The target is a small protein from Microbacteriaceae, annotated as a toxin, though the sequence used here may be just one domain of it.

Target sequence: MRTRWTDSADKHGIDHADTLHAIAHRRAFIAAYDPARVEGKPPADLFVGPTVDGTQMLEVLVHRYIPDAVEIFHVMELRSSTIERARKIIEQRRKEQE

The site spans a strand and its flanking loops at Arg26 to Ala32, a nearby surface formed by Pro42, Pro43, Asp45 and Arg64 to Pro67, and the C-terminal helix around Ile90 to Gln97.

The binder was a 124-residue nanobody, numbered sequentially along its chain rather than by an antibody scheme.

Starting design: EVQLVESGGGLVQPGGSLRLSCAASGRISSYSTLGWYRQAPGKGRELVAGIIGGETYTGYADSVKGRFTISRDNAKNTLYLQMNSLRPEDTAVYYCAFQLPFDIGFLGLGNDYWGQGTLVTVSS

The predicted pose of the binder on its target:
């Protein structure tokens, strides 16, 4: 897997190791959490997961590229607004899958 | 429950073309990630083509780029792989797969549903 970090991914000072840990040990994943804002890019996917030491939960937004590349563009401590939005999306998608 | 069934494999000469189909028996979300994988005998399974975010992004492995085209027909609930300019190294069992557009807990990033596979043999 190839990983690319945008400047915006570093804005909140989250260690890259913690971000990668949060992706690898995620507690939640939502594909197409946000639509693509730039033509030619895939939609943004959300990962929610812990830091290496487990003391914080992170929200991570990425673009996934076939077959094996990931662009990380947003990382910060998990916000309650993100939890609320993620919960609504999951609920809606469960109903659609039923 | 979604079931996936591949078809369209066969024996073809180098330079030939085949179109693989993957029919789904249940609803596939517009947010699902869809893919074609292949596995040659004694080798690992590799992703060769995928659709992310419905149809907003398609991507290909370098080994097939320019020769293979992935597409989806929502009316027929079917995923396609058009394979042109086939080479002997394209010989493999081809699988369609899709990933649910969300998970909770410790589920992996892997695909949630797989087809049974269809054999493609490219030989003189």

Initially, the nanobody's CDR3 made backbone hydrogen bonds with target Arg27, Phe29 and Ala31 and leaned on the helix, which CDR1 also reached. CDR2 and framework Leu47 sat around target Ile66. All structures and outcomes here were computed, with each change judged from a predicted model of the interface rather than measured.

## Variant 1: L109G

L109G, in CDR3, scored about level with the starting design. Leucine had rested against target Arg26 and Phe47, whereas glycine only grazed Arg26. Binder Asp103 also stopped packing on target Phe29, and binder Leu107 lost its backbone hydrogen bond to Arg26. These contacts appeared dispensable, but the change was not kept.

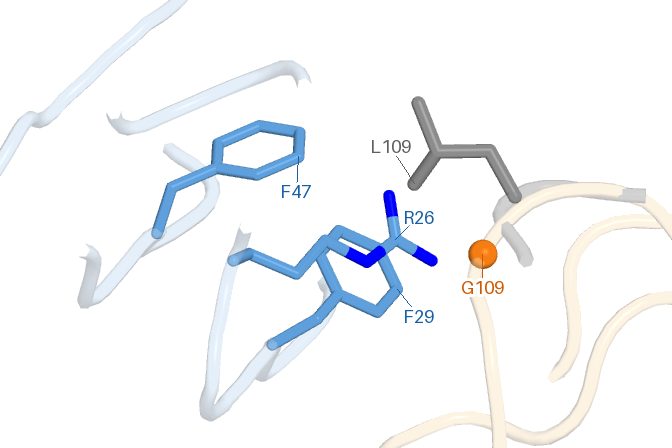
L109G near target Arg26, Phe29 and Phe47, with the old side chain in gray, the new one in orange and target residues in blue. In every panel, a dashed line is a polar contact in that particular model; a bond that most other predictions lack is treated as absent in the text.

## Variant 2: S29R and L107G

Pairing S29R in CDR1 with L107G in CDR3 left predicted affinity essentially unchanged. Serine had skimmed target Gln97, while arginine packed against Glu96 and Gln97 and hydrogen-bonded to the Glu96 backbone. Position 107 lost its backbone bond to target Arg26. Gain and loss may have cancelled, or neither mattered much. The starting design remained the current lead.

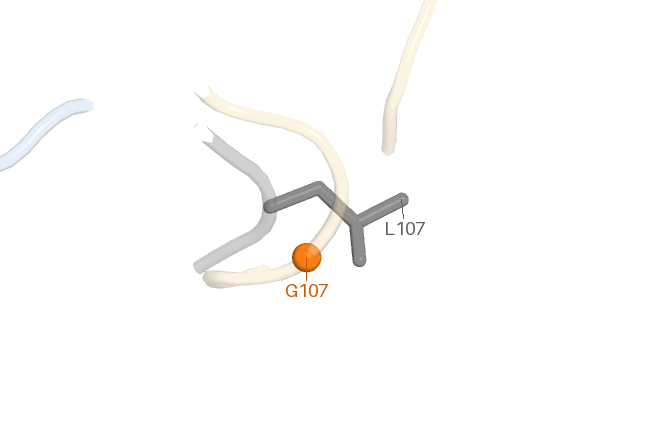
L107G, with no target residue close enough to be drawn.

## Variant 3: T56Y and Y57F

The CDR2 changes T56Y and Y57F underperformed in silico and were dropped. Thr56 had brushed target Pro43, and Tyr57 had lain against target Pro42, Tyr65 and Ile66. The variant had no reliably modelled pose, so added bulk at 56 and the missing hydroxyl at 57 were both only suspects.

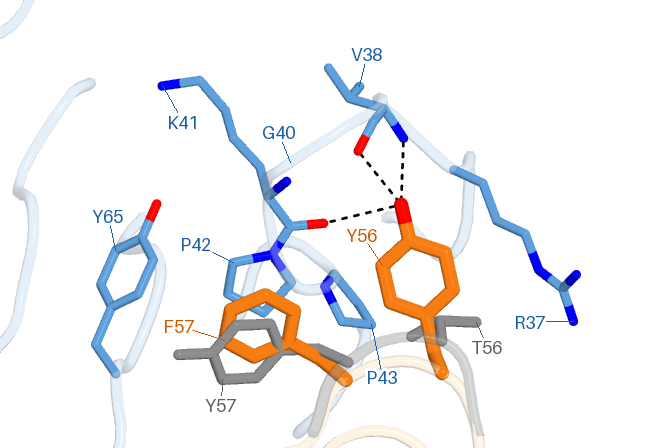
Y57F and T56Y beside target Lys41, Pro42, Pro43 and Tyr65.

## Variant 4: T33M, F102N and L107Y

With T33M in CDR1 and F102N and L107Y in CDR3, predicted affinity was lower. No dependable pose emerged, and the variant was discarded. Methionine could not reproduce Thr33's hydroxyl bond to target Arg64, and polar asparagine seemed a poor substitute for Phe102 against target Ile90, Arg93 and Arg94. Either could have hurt, as could the tyrosine at 107.

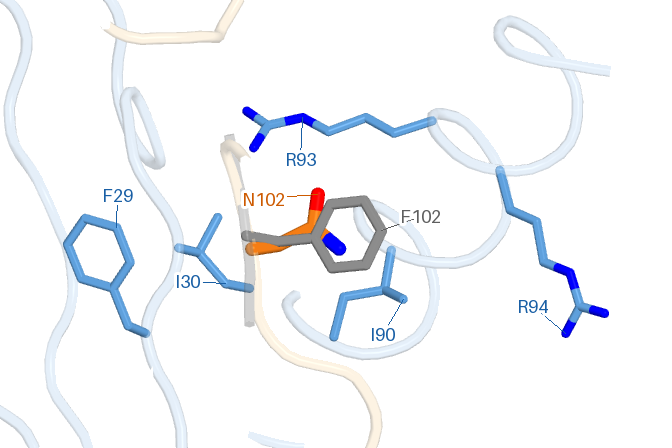
F102N among target Phe29, Ile30, Ile90, Arg93 and Arg94.

## Variant 5: D103E and L109I

D103E with L109I, both in CDR3, performed much like the current lead in silico and was not adopted. Glutamate preserved aspartate's salt bridge to target Arg26, along with its packing and backbone bond to Phe29, so the longer acid seemed tolerated. Ile109 lost touch with the target and binder Leu107's backbone bond disappeared, again at no evident cost.

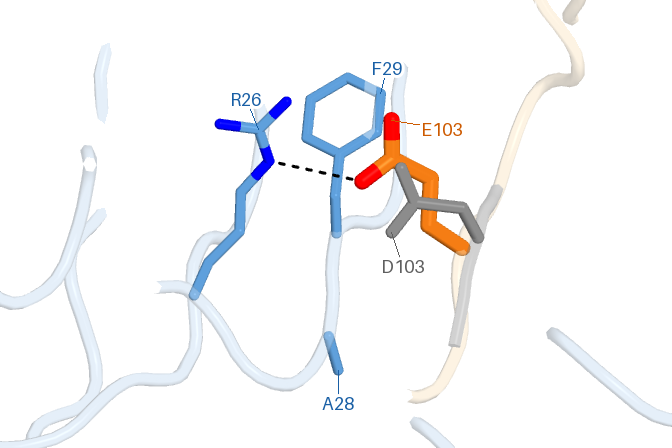
D103E next to target Arg26, Ala28 and Phe29.

## Variant 6: T33R and D112I

T33R in CDR1 and D112I in CDR3 scored above the current lead and replaced it. Threonine had hydrogen-bonded to target Arg64. Arginine formed a salt bridge with target Asp45, packed along Arg64 and bonded to its backbone, gains that plausibly outweighed bringing like charges together.

Binder Tyr57 gained a hydrogen bond to the target's Ile66 backbone, while binder Ile52 left Arg64 and Ile66, and Leu107 lost its backbone bond. Position 112 made no lasting contact either way, making Arg33 the likelier contributor, though it was not tested alone.

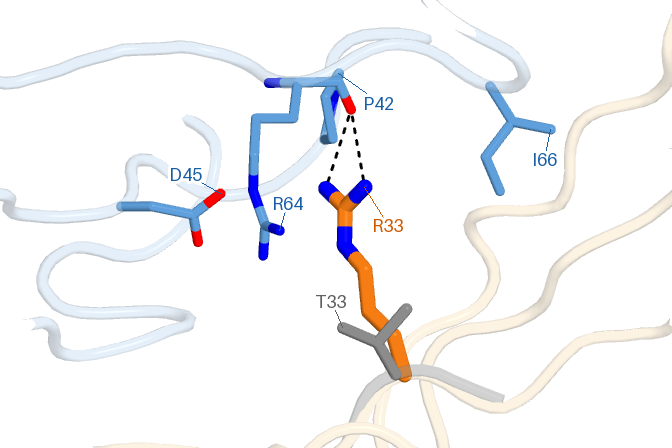
T33R with target Pro42, Asp45, Arg64 and Ile66.

## Variant 7: I104T and L107I

The CDR3 pair I104T and L107I made no appreciable difference to predicted affinity and was set aside. Threonine, branched like isoleucine, kept the packing on target Ile90 and added a hydrogen bond to Arg94, with no visible payoff. Neither residue at 107 held a steady contact.

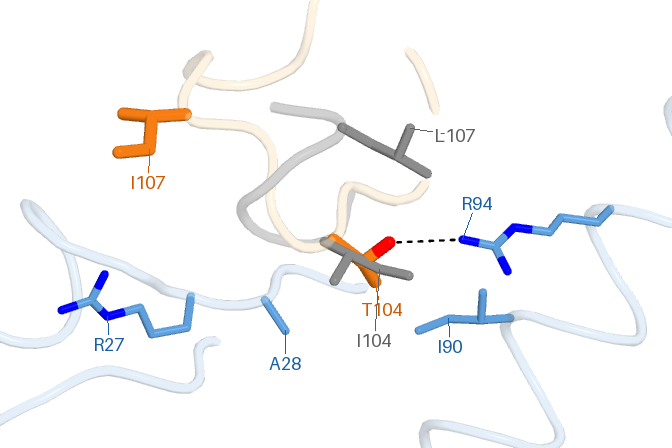
I104T and L107I, shown with target Arg27, Ala28, Ile90 and Arg94.

## Variant 8: I52E and Y57W

Predicted affinity was far lower with I52E and Y57W in CDR2, and neither was kept. Ile52 had packed on target Pro43, and Tyr57 on Pro42 and Ile66 while bonding to the Ile66 backbone. The variant could not be placed with confidence. A charge against proline may have been costly, or tryptophan may have been unable to fit and bond as tyrosine did.

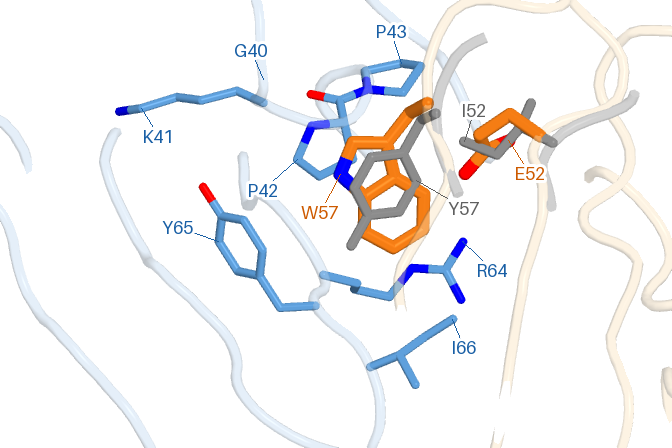
Y57W and I52E near target Pro42, Pro43, Arg64, Tyr65 and Ile66.

## Variant 9: S30R and D103Y

S30R in CDR1 together with D103Y in CDR3 outperformed the current lead in silico, and both were carried forward. Where serine had made no stable contact, Arg30 formed a salt bridge with target Glu96. Tyr103 traded aspartate's salt bridge to target Arg26 for a hydrogen bond and packing, while retaining the Phe29 contacts. Aromatic rings often sit well against arginine, so either change could have helped. The gain came despite binder Tyr31 leaving target Ala32 and binder Pro101 losing its bond to Arg93.

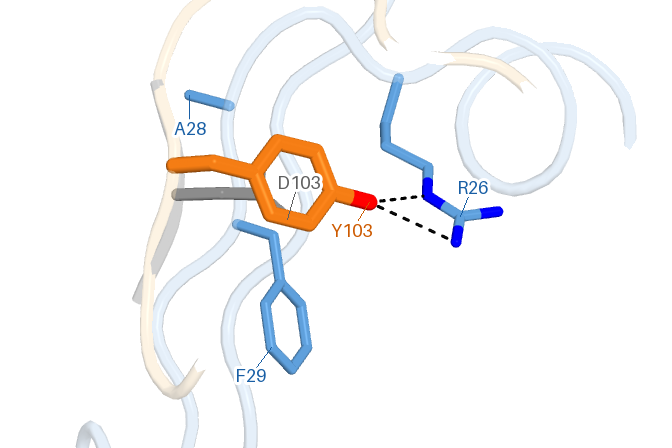
D103Y alongside target Arg26, Ala28 and Phe29.

## Variant 10: G59Y, Q99D and I104Q

Combining G59Y in CDR2 with Q99D and I104Q in CDR3 scored far below the current lead, which stayed in place. Gly59 had been just within reach of target Ile66, Gln99 had hydrogen-bonded to Arg64, and Ile104 had packed on Ile90. Tyrosine might have crowded a space suited to glycine, but with no trustworthy pose, the cause remained open.

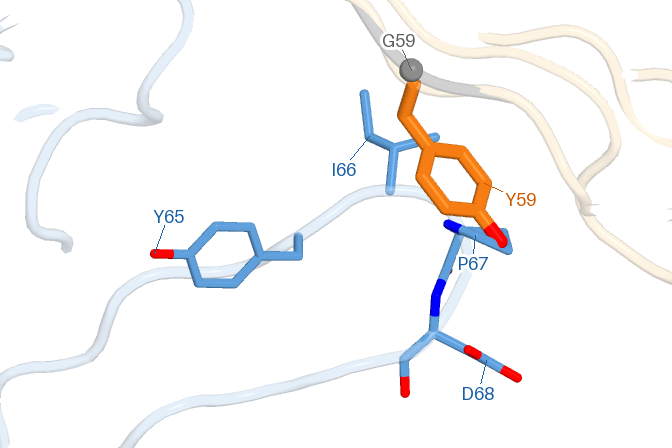
G59Y, with the variant laid onto the earlier design's pose, near target Tyr65, Ile66, Pro67 and Asp68.

## Variant 11: F102I and F106L

Predicted affinity was higher after F102I and F106L in CDR3, and this variant became the current lead. Phe102 had packed on target Ile30 and Ile90, and isoleucine kept only Ile90. Position 106 went from glancing contact with target Ala24, Arg26 and Arg27 to grazing Arg26 alone. Binder Tyr31 gained packing on target Glu96, while binder Tyr103 lost its hydrogen bond to Arg26. These contacts did not clearly explain the improvement.

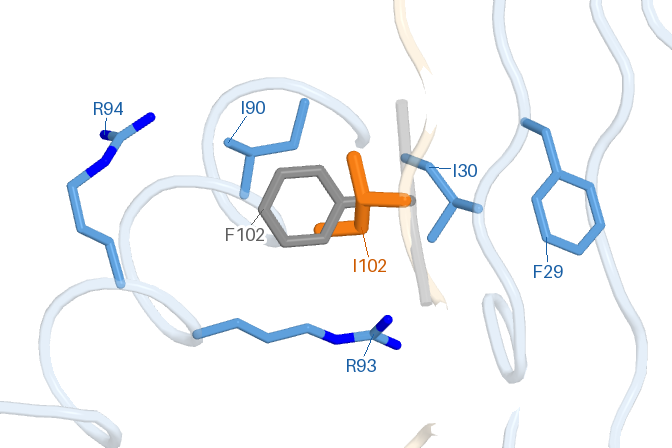
F102I amid target Phe29, Ile30, Ile90, Arg93 and Arg94.

## Variant 12: E55N, L100S and L109G

E55N in CDR2, with L100S and L109G in CDR3, scored above the current lead and succeeded it. Positions 55 and 109 had no persistent target contact before or after, and 100 only skimmed target Phe29. However, binder Tyr103 gained packing on target Arg27 and Ala28, and binder Ile104 on Ile90. Smaller side chains may have let CDR3 settle closer, although L109G alone had been neutral in the starting design.

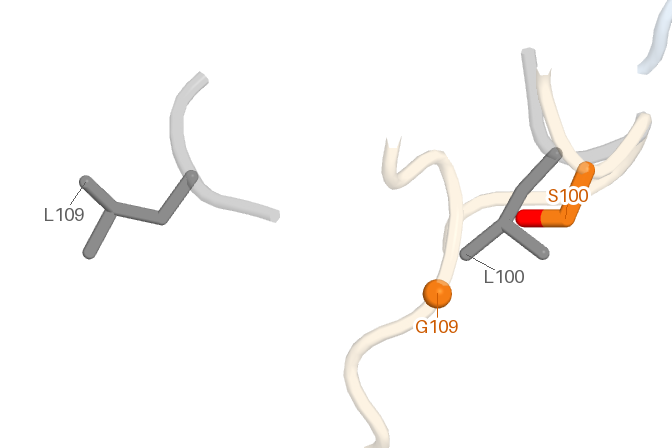
L100S and L109G, with no target residue near enough to be shown.

## Variant 13: G105E

On its own, G105E in CDR3 gave higher predicted affinity and was retained. Glycine had offered only a backbone hydrogen bond to the backbone of target Arg27. Glutamate preserved that bond, packed against the arginine and formed a salt bridge with it. Here the gain belonged to a single change, most likely because it supplied an opposite charge where the backbone was already held in position.

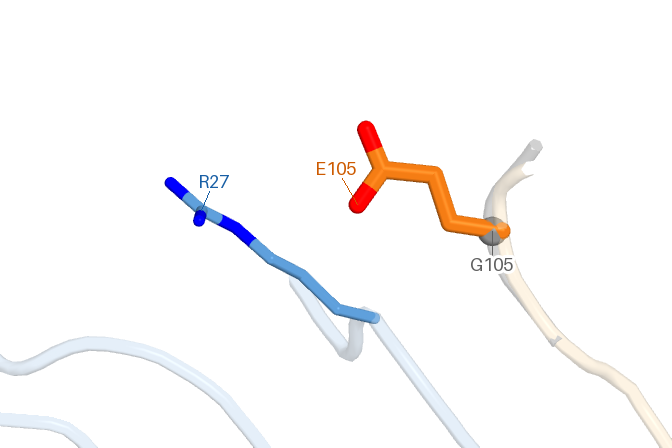
G105E beside target Arg27.

## Variant 14: R30Q and I104L

R30Q in CDR1 plus I104L in CDR3 scored on a par with the current lead, and neither was adopted. Glutamine gave up the salt bridge to target Glu96 and hardly reached it. Leucine kept the contact with target Ile90 and added Ala28. Either the salt bridge was worth little or the extra packing compensated for it.

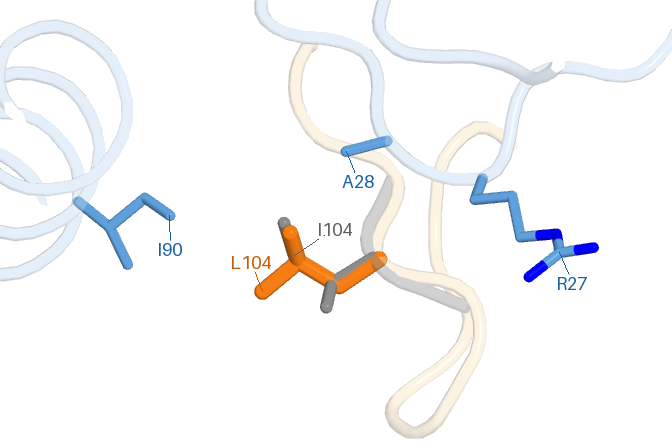
I104L with target Arg27, Ala28 and Ile90.

## Variant 15: I52V

Predicted affinity held steady with I52V in CDR2, so the current lead stood. Valine packed on target Pro43 as isoleucine had, and binder Tyr57 picked up contact with target Lys41. A slightly smaller hydrophobic side chain appeared sufficient here.

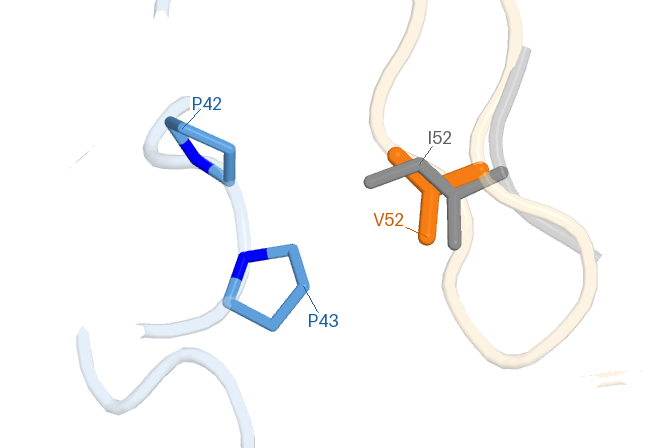
I52V next to target Pro42 and Pro43.

## Variant 16: R27N and Y103W

R27N in CDR1 and Y103W in CDR3 underperformed in silico by a wide margin and were rejected. The binder's Arg27 had bonded to the backbone of target Glu96 and Gln97 and packed on Gln97, whereas asparagine made no lasting contact. Binder Arg30 also lost its salt bridge to Glu96, and Tyr31 its hold on Arg93 and Glu96.

Trp103 kept most of tyrosine's contacts, losing target Ala28. New contacts from binder Ile52 to target Ile66, and from binder Gln99 to Phe29 and Arg64, did not compensate. CDR1's release from the helix was the likelier cause, though tryptophan could not be cleared.

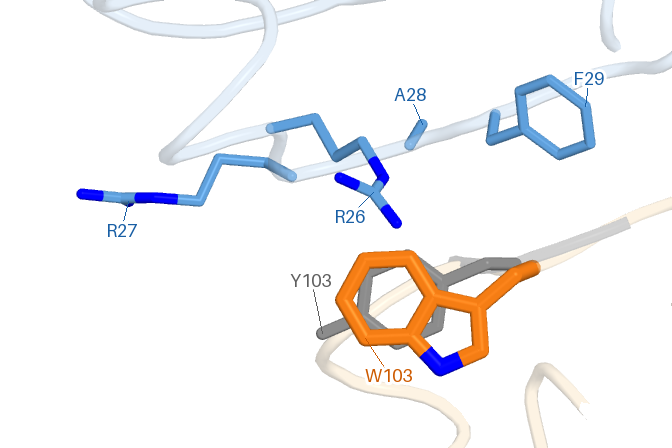
Y103W against target Arg26, Arg27, Ala28 and Phe29.

## The best design

Variant 13 was the best overall, with a confidently modelled interface and far higher predicted affinity than the start. It carried S30R, T33R, E55N, L100S, F102I, D103Y, G105E, F106L, L109G and D112I.

Final design: EVQLVESGGGLVQPGGSLRLSCAASGRISRYSRLGWYRQAPGKGRELVAGIIGGNTYTGYADSVKGRFTISRDNAKNTLYLQMNSLRPEDTAVYYCAFQSPIYIELLGGGNIYWGQGTLVTVSS

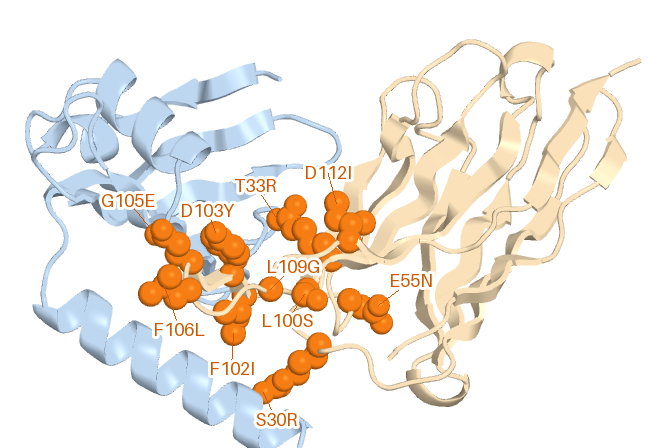
The whole final complex, with the target in pale blue, the binder in pale orange and side chains that differ from the start as orange spheres.

## What this target wants

The predictions favored a CDR3 whose backbone at 101, 103 and 105 paired with target Ala31, Phe29 and Arg27. The clearest side-chain preference was glutamate at 105, facing target Arg27. Tyrosine suited 103, and isoleucines at 102 and 104 covered target Ile90, with leucine or threonine apparently tolerated at 104.

In CDR1, the models favored arginine at 33 to reach target Asp45, and arginine at 27 with tyrosine at 31 to grip the end of the helix. The case for arginine at 30 was weaker. Around the target's prolines and Ile66, they favored framework Leu47, isoleucine or valine at 52, and tyrosine at 57. Positions 107 and 109 appeared to need no bulky side chain.

Changes to avoid, on these predictions, included replacing binder Tyr57 or Arg27, placing a charge at 52, adding bulk at 56 or 59, and making 102 polar. Each was tested only alongside other changes, so these remain cautions rather than established causes.